The starting design is an antibody Fv, made of a VH and a VL chain, that sits against a helix and the adjoining loop of a DUF7508 domain-containing protein.

Target: MPLQKPWRDLERGTLSSVPDRPGIYELGDGSGTVQSVGHGVLRDEVKTALAYGDAESVRWEETHTLEQAESLADEHRERLE

Starting design: VH: QVQLQESGPGLVKPSETLSLTCTVSGFSASSYNIHWVRQAPGKGLEWLGVIRRNGKTFYNTPFTSRLTISVDTSKNQFSLKLSSVTAADTAVYYCARINKPDGDHWGQGTLVTVSS VL: EIVLTQSPDFQSVTPKEKVTITCRASQSEGSVFHWYQQKPDQSPKLLIKHVTTLESGIPSRFSGSGSGTDFTLTINSLEAEDAATYYCQQLSPDSSTFGQGTKLEIK

Structure prediction before any mutation:
Amino acid sequence: MPLQKPWRDLERGTLSSVPDRPGIYELGDGSGTVQSVGHGVLRDEVKTALAYGDAESVRWEETHTLEQAESLADEHRERLE
Amino acid sequence: QVQLQESGPGLVKPSETLSLTCTVSGFSASSYNIHWVRQAPGKGLEWLGVIRRNGKTFYNTPFTSRLTISVDTSKNQFSLKLSSVTAADTAVYYCARINKPDGDHWGQGTLVTVSS
Amino acid sequence: EIVLTQSPDFQSVTPKEKVTITCRASQSEGSVFHWYQQKPDQSPKLLIKHVTTLESGIPSRFSGSGSGTDFTLTINSLEAEDAATYYCQQLSPDSSTFGQGTKLEIK
């Protein structure tokens, strides 16, 4: 099941809204379609995605731990496949 | 397996247009950003530009007036055209699927010599 | 435009010694940084991504560090096969830049 969070444009201004905390995130093509799922310290991950330039939108869900984020990301990635 | 292969003429005359093709396999040309990088003999790597999966292009500033990067998704091919070449454009040209968390894939490179 | 300046341009080194290569960026905002190795007549090979993360298949004697505008590639016991030219790279949303390169030779 995709994250139940609003899509945000993947742009420099969005970084300030992204928590510096563990979490799961989804990258999209701007149409509402999920391209990929990742996890990590959210601000670091979103900064990297912005630099790579292969996605148009992002959404995320904060978790308590990196391990929890990884488990959720694996679960969501399986559903995309 | 992912592969990229550059092809084109090895020799181009000054003032003419350098045209290269990058044929890709193991992935769809519509799914990844592709970068072009060149290297003059004995010199360092020089980034030329990128075509994003959405078709948008970005070029290194010195090349904005001379460089065109494009894609033909039906042929799984990328193209580079560099107009008004001089001897300074002699280099090995690479196409590459790079700067992704899951790794890099580079072509072997193709030498283009600009000479009369 | 972001300029990457490497140091040194060239170094002749003895096997088993520690080697340090530096890369200074003119600015770092919005950029990520990588290190590449290139041997003669070969395509560049990614060594380290995101300043510190070792690429799969790369020996653990390679490490990366740094923050802000100053980055370092370290080889912690040089092997003969490490003779190559090393490049730092920055990536931003609309551009990329390579450093001028550092050539390592074995004494």

All structures here are computed predictions, and the outcomes are calculated from their interfaces rather than measured. Numbering runs sequentially along each chain, not by an antibody scheme. Binder residues are marked VH or VL, and unmarked residues belong to the target.

VL Val32, VL His50, VL Leu91 and VL Pro93 cover the helical residues Thr48, Leu50, Ala51 and Tyr52, and VH Asn99 also rests against Tyr52. VH Asn33 and VH Arg52 hydrogen-bond to the backbone where the helix ends. Beyond it, VH Arg53 and VH Lys100 meet Asp54, and VH Asn54 bonds to Glu56. VL Glu29 forms a salt bridge with Arg12. Each mutant is built from and compared with the template, the best design so far.

What happens with VH Pro101 to Ser, VL Glu29 to Arg and VL Leu91 to Tyr?

Prediction: The mutant is predicted to bind far more weakly, and the template stays. It cannot be placed reliably on the target, so its contacts are unknown. VL Arg29 may repel Arg12, and tyrosine may crowd Ala51 and Tyr52, but no edit can be singled out.

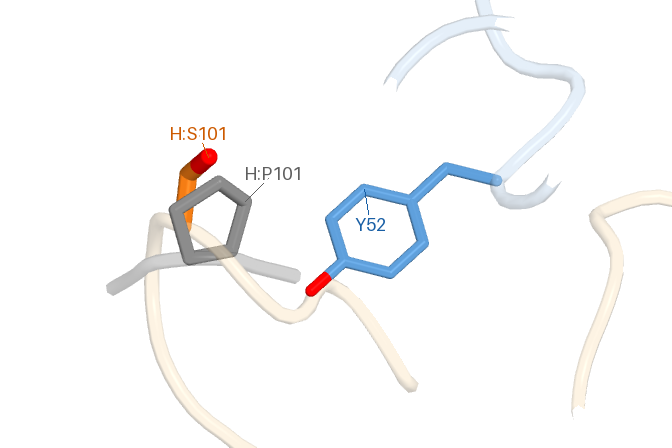
VH Pro101 to Ser, overlaid on the template's pose, with the old side chain gray, the new one orange and target Tyr52 blue. The close-ups each come from a single predicted structure, whose polar contacts are dashed; only those that persist from model to model count as bonds in the text.

What does VH Asn99 to Ser do on its own?

Prediction: The modelled interaction gets stronger, and this mutant becomes the template. Asparagine lay against Tyr52, whereas serine only grazes it. VH Lys100 now settles against Thr48 and Tyr52, although VH Asn33 and VH Arg53 ease away from Asp54. The smaller residue may give its neighbour room to reach the helix.

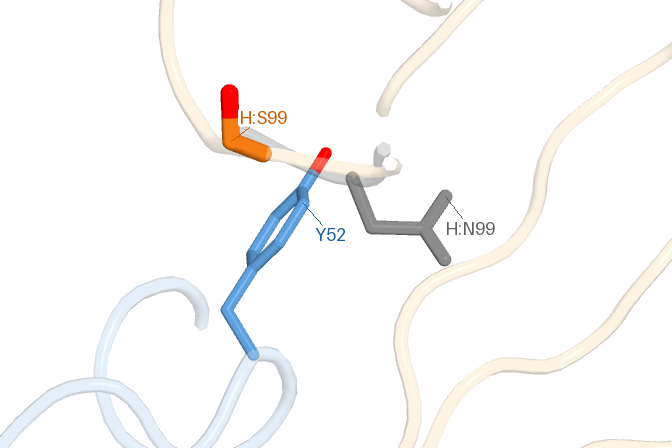
VH Asn99 to Ser, with target Tyr52.

How does a mutant with VH Arg53 to Glu, VH Ile98 to Leu and VL Glu29 to Arg fare?

Prediction: It is expected to be a much weaker binder and is set aside. No dependable binding position emerges. The replaced residues made only glancing contacts, but charge acts at a distance: glutamate near Asp54 and arginine near Arg12 could both be repelled.

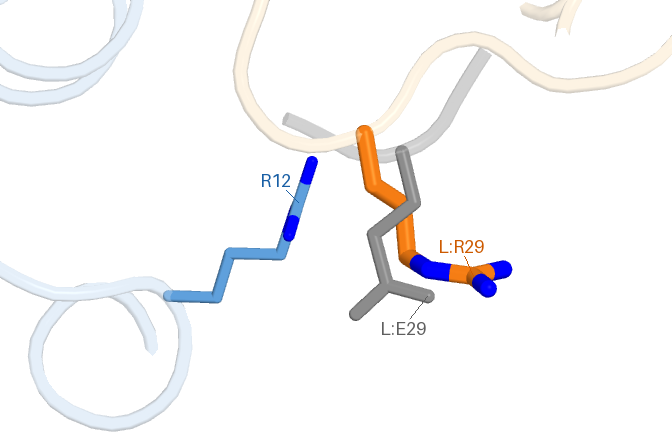
VL Glu29 to Arg, overlaid on the template's pose, with target Arg12.

What follows from VH Arg52 to Tyr, VH Ser99 to Ile and VL Val32 to Phe?

Prediction: Predicted affinity is far lower, so the template is unchanged. The mutant's placement is too uncertain to read contacts from. In the template, VH Arg52 lies against Gly53, VH Ser99 beside Tyr52, and VL Val32 against Thr48 and Ala51. Rings or a branched chain may not fit so close to the helix.

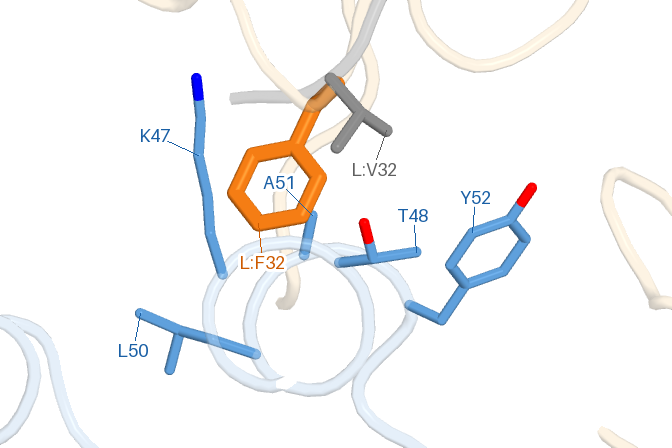
VL Val32 to Phe, overlaid on the template's pose, with target Lys47, Thr48, Leu50, Ala51 and Tyr52.

What is the effect of VL Ser92 to Thr?

Prediction: The edit is predicted to stabilize the complex and is carried forward. Serine brushed Arg12 and Ala51, and threonine brushes only Ala51, so its own contacts do not explain the gain. Elsewhere, VL Val32 and VL His34 close against Tyr52, and VH Lys100 gains a backbone hydrogen bond with Asp54, while some other contacts with Thr48 and Tyr52 lapse. The extra methyl group may act by adjusting nearby loops.

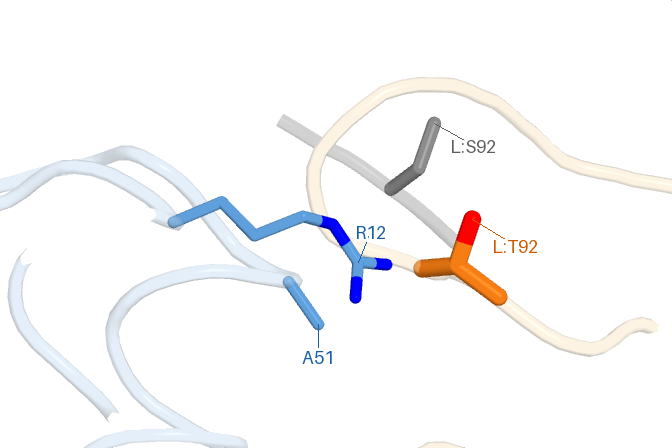
VL Ser92 to Thr, with target Arg12 and Ala51.

What about VH Phe58 to Asp, VH Pro101 to Lys and VL Val51 to Ala together?

Prediction: This mutant is predicted to bind more tightly and takes over as the template. VH Phe58 had no lasting contact, but aspartate forms a salt bridge with Arg12. VH Lys101 lies against Asp54 and makes a backbone hydrogen bond with it, where proline hardly reached. VL position 51 stays out of contact. Both new charges complement the nearby target surface, though this mutant cannot separate their contributions.

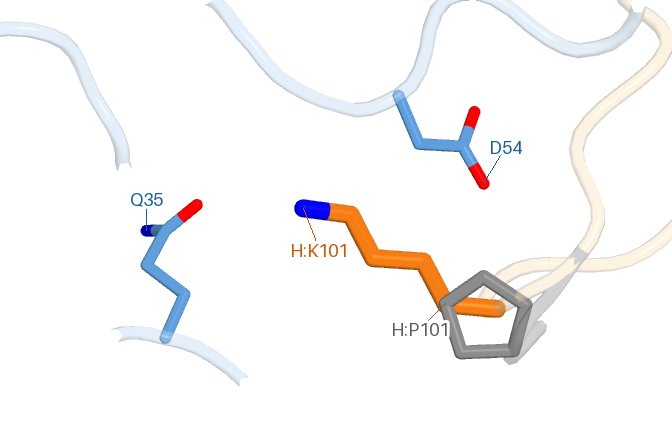
VH Pro101 to Lys, with target Gln35 and Asp54.

What if the only edit is VH Lys101 to Pro?

Prediction: The modelled interaction gets weaker, so lysine stays. Proline gives up the close contact and backbone hydrogen bond with Asp54, and VH Arg53 loses a salt bridge with Glu56. New bonds from VH Lys100 to Tyr25 and Glu45 apparently do not compensate. This reversal isolates a benefit of lysine over proline, perhaps because proline stiffens the loop and has no backbone NH to donate.

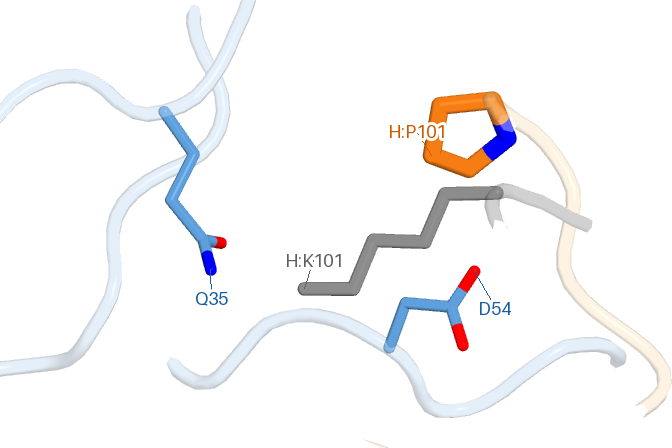
VH Lys101 to Pro, with target Gln35 and Asp54.

How does the complex respond to VL Leu91 to Trp?

Prediction: The edit is predicted to destabilize it and is dropped. Leucine sat against Ala51, and tryptophan reaches both Ala51 and Tyr52. However, VH Asn33 and VL His34 lose hydrogen bonds to Tyr52, and VL His50 leaves Thr48. The large ring seems to win its contact at its neighbours' expense.

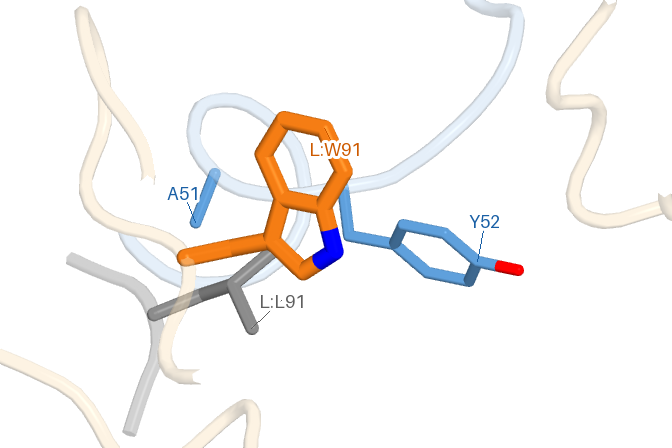
VL Leu91 to Trp, with target Ala51 and Tyr52.

What does VL Pro93 to Trp change?

Prediction: Predicted affinity is lower, and proline is retained. Proline fitted against Lys47 and Leu50. Tryptophan keeps Leu50 but trades Lys47 for Arg12, against which VL Asp94 no longer rests. The ring may compete for that space, or the loop may need proline's rigidity.

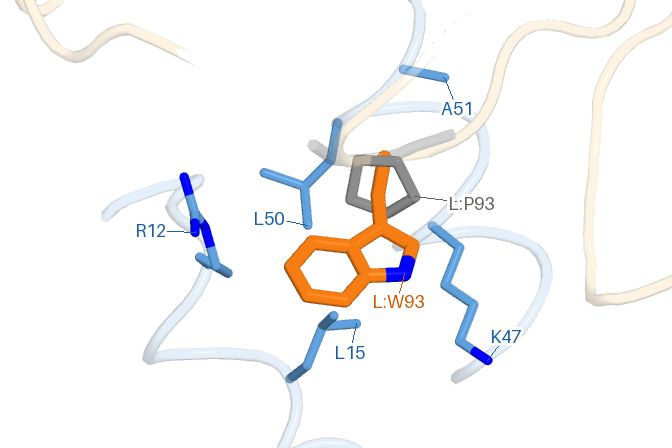
VL Pro93 to Trp, with target Arg12, Leu15, Lys47, Leu50 and Ala51.

What comes of VH Ser30 to Thr, VH Lys100 to Arg and VL Gly30 to Leu?

Prediction: The mutant is expected to be a stronger binder, and all three edits enter the template. VH Arg100 lies against Tyr52 as lysine did, but holds Asp54 through a salt bridge in place of a backbone hydrogen bond. VH Thr30 just reaches Glu56, and VL position 30 still has no lasting contact. Elsewhere, VH Lys56 pairs with Glu11 and VH Arg53 settles on Gly53 and Ala55, while some hydrogen bonds are lost. Arginine's flat, charged tip suits a site with both a ring and a carboxylate, but the gain belongs to the edits as a group.

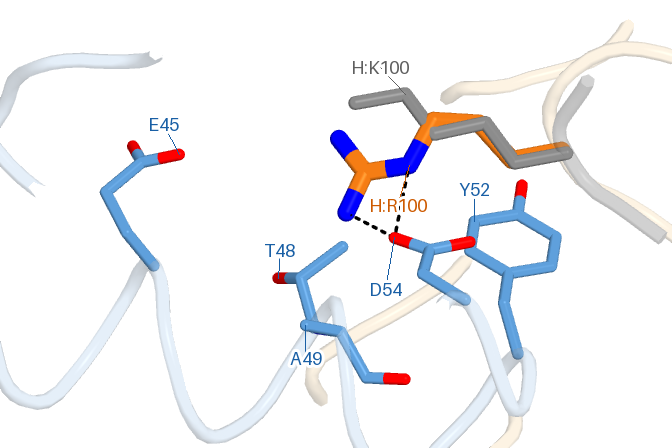
VH Lys100 to Arg, with target Glu45, Thr48, Ala49, Tyr52 and Asp54.

How do VH Thr30 to Tyr, VH Ile98 to Tyr and VL Val32 to Phe work out?

Prediction: The modelled interaction gets much weaker, and none is kept. VH Tyr98 presses on Tyr52, which isoleucine only skimmed, and VL Phe32 adds Ala51 to valine's contact with Tyr52. VH Tyr30 finds no steady partner. Meanwhile, VL His34 no longer rests against Tyr52, and the bonds from VH Arg52 to the Leu50 backbone and from VH Lys56 to Glu11 disappear. The added rings plausibly overfill the space around Tyr52.

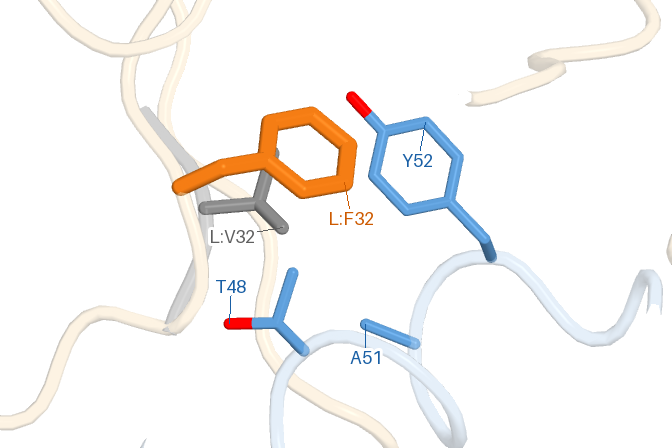
VL Val32 to Phe, with target Thr48, Ala51 and Tyr52.

Where do VH Arg53 to Lys, VH Asp58 to Ser and VL His50 to Tyr lead?

Prediction: Together they are predicted to destabilize the complex greatly, so the template stands. The binder shifts on the target. VH Lys53 holds Asp54 but lacks arginine's contacts with Gly53, Ala55 and Glu56. VH Ser58 cannot form the salt bridge with Arg12, and VL Tyr50 touches Thr48 and Tyr52 without histidine's hydrogen bond. Each edit removes a polar interaction, so any of them could contribute.

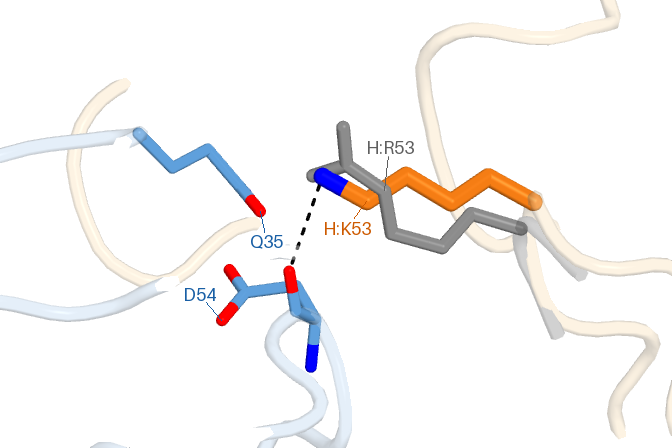
VH Arg53 to Lys, with the template overlaid on the mutant's pose, near target Gln35 and Asp54.

What results from VH Thr30 to Glu, VH Asn54 to Pro and VH Ile98 to Arg?

Prediction: The mutant is predicted to bind more weakly and is not adopted. VH Glu30 loses threonine's faint contact with Glu56, VH position 54 remains unengaged, and VH Arg98 only grazes Tyr52 and Asp54. The binder moves, taking VH Arg52 off Leu50 and VH Arg53 off Gly53. Proline might reshape their loop, but the edited residues' own contacts explain little.

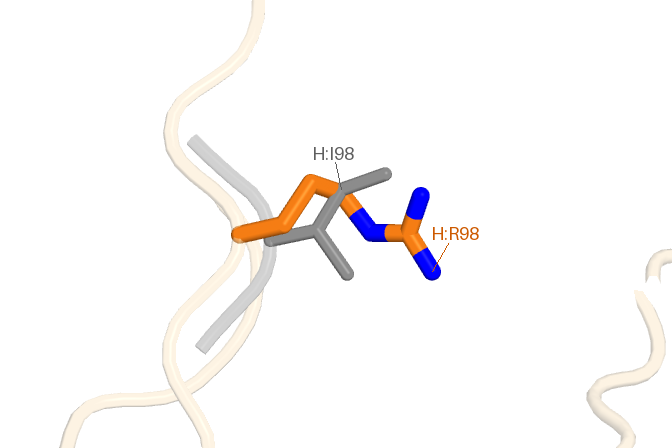
VH Ile98 to Arg, with the template overlaid on the mutant's pose and no target residue near enough to draw.

What does VH Thr30 to Asn do?

Prediction: Predicted affinity is about the same, and the template keeps threonine. Both residues make only marginal contact with Glu56, which suggests that either small polar side chain serves at this edge.

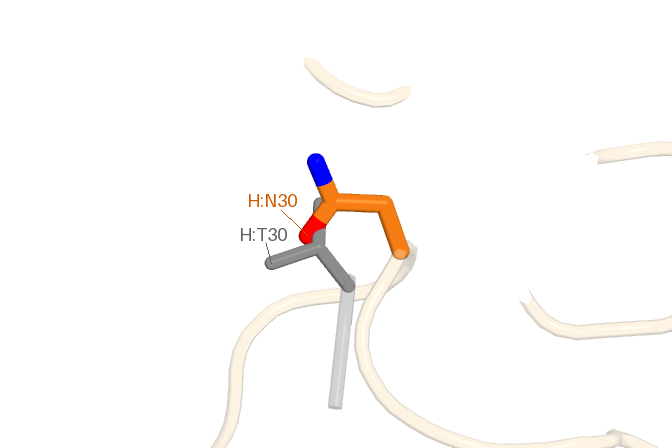
VH Thr30 to Asn, with no target residue close enough to show.

What happens with VH Arg100 to Tyr, VH Asp104 to Ile and VL Thr92 to Ser?

Prediction: The modelled interaction is about as strong as before, and the template stays. VH Tyr100 exchanges the Asp54 salt bridge for a backbone hydrogen bond, bonds to Tyr25 and Glu45, and nestles among Leu27, Thr48, Ala49 and Tyr52. VH position 104 remains out of contact, and VL position 92 still brushes Ala51. The binder also shifts, costing VH Arg52 and VH Arg53 their holds on Leu50 and Gly53, so gains and losses may cancel.

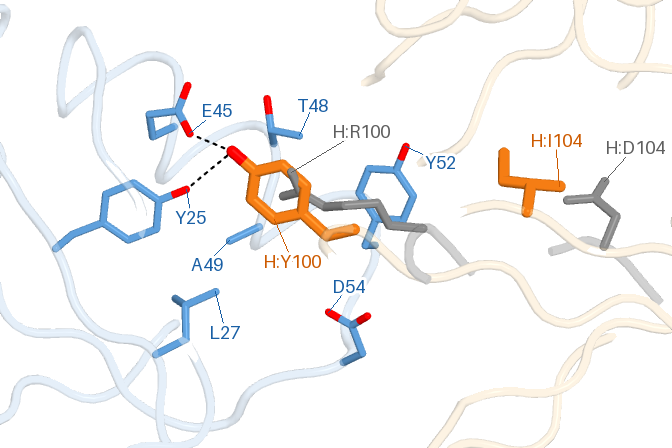
VH Arg100 to Tyr and VH Asp104 to Ile, with target Tyr25, Leu27, Glu45, Thr48, Ala49, Tyr52 and Asp54.

Which design is best overall?

It is the current template, which is predicted to bind far more tightly than the starting design and has a confidently modelled interface. Its VH carries Ser30 to Thr, Phe58 to Asp, Asn99 to Ser, Lys100 to Arg and Pro101 to Lys. Its VL carries Gly30 to Leu, Val51 to Ala and Ser92 to Thr.

Final design: VH: QVQLQESGPGLVKPSETLSLTCTVSGFSATSYNIHWVRQAPGKGLEWLGVIRRNGKTDYNTPFTSRLTISVDTSKNQFSLKLSSVTAADTAVYYCARISRKDGDHWGQGTLVTVSS VL: EIVLTQSPDFQSVTPKEKVTITCRASQSELSVFHWYQQKPDQSPKLLIKHATTLESGIPSRFSGSGSGTDFTLTINSLEAEDAATYYCQQLTPDSSTFGQGTKLEIK

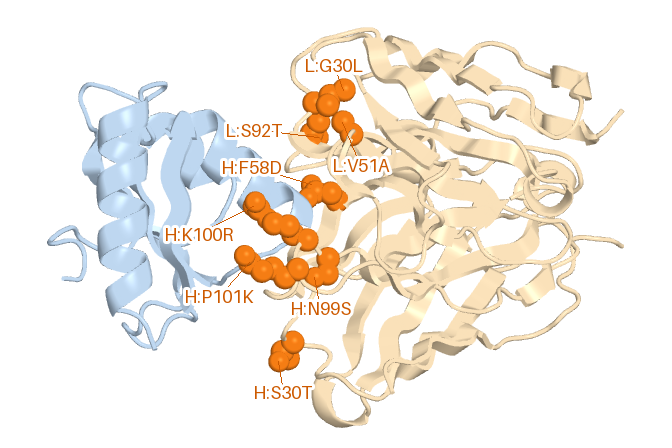
The whole final complex, with the target pale blue, the binder pale orange and side chains that differ from the start as orange spheres.

What does this target want from a binder?

The predictions favor modest side chains around the helix and complementary charges beside it. Tyr52 is the centre, enclosed by VL Val32, VH Arg100 and the hydrogen-bonding VL His34 and VL His50. VL Pro93 covers Lys47 and Leu50, and VH Arg52 bonds to the Leu50 backbone. Positive side chains meet the target's acids: VH Arg53 with Glu56, VH Lys56 with Glu11 and VH Arg100 with Asp54. The negative VH Asp58 and VL Asp94 meet Arg12.

Single edits support serine over asparagine at VH 99, lysine over proline at VH 101 and threonine over serine at VL 92, and they argue against tryptophan at VL 91 or VL 93. With less certainty, since these edits came in groups, the predictions disfavor phenylalanine at VL 32, arginine at VL 29 and replacing VH Arg53 or VH Ile98. Throughout, a larger side chain's new contacts need weighing against the hydrogen bonds and salt bridges lost around it.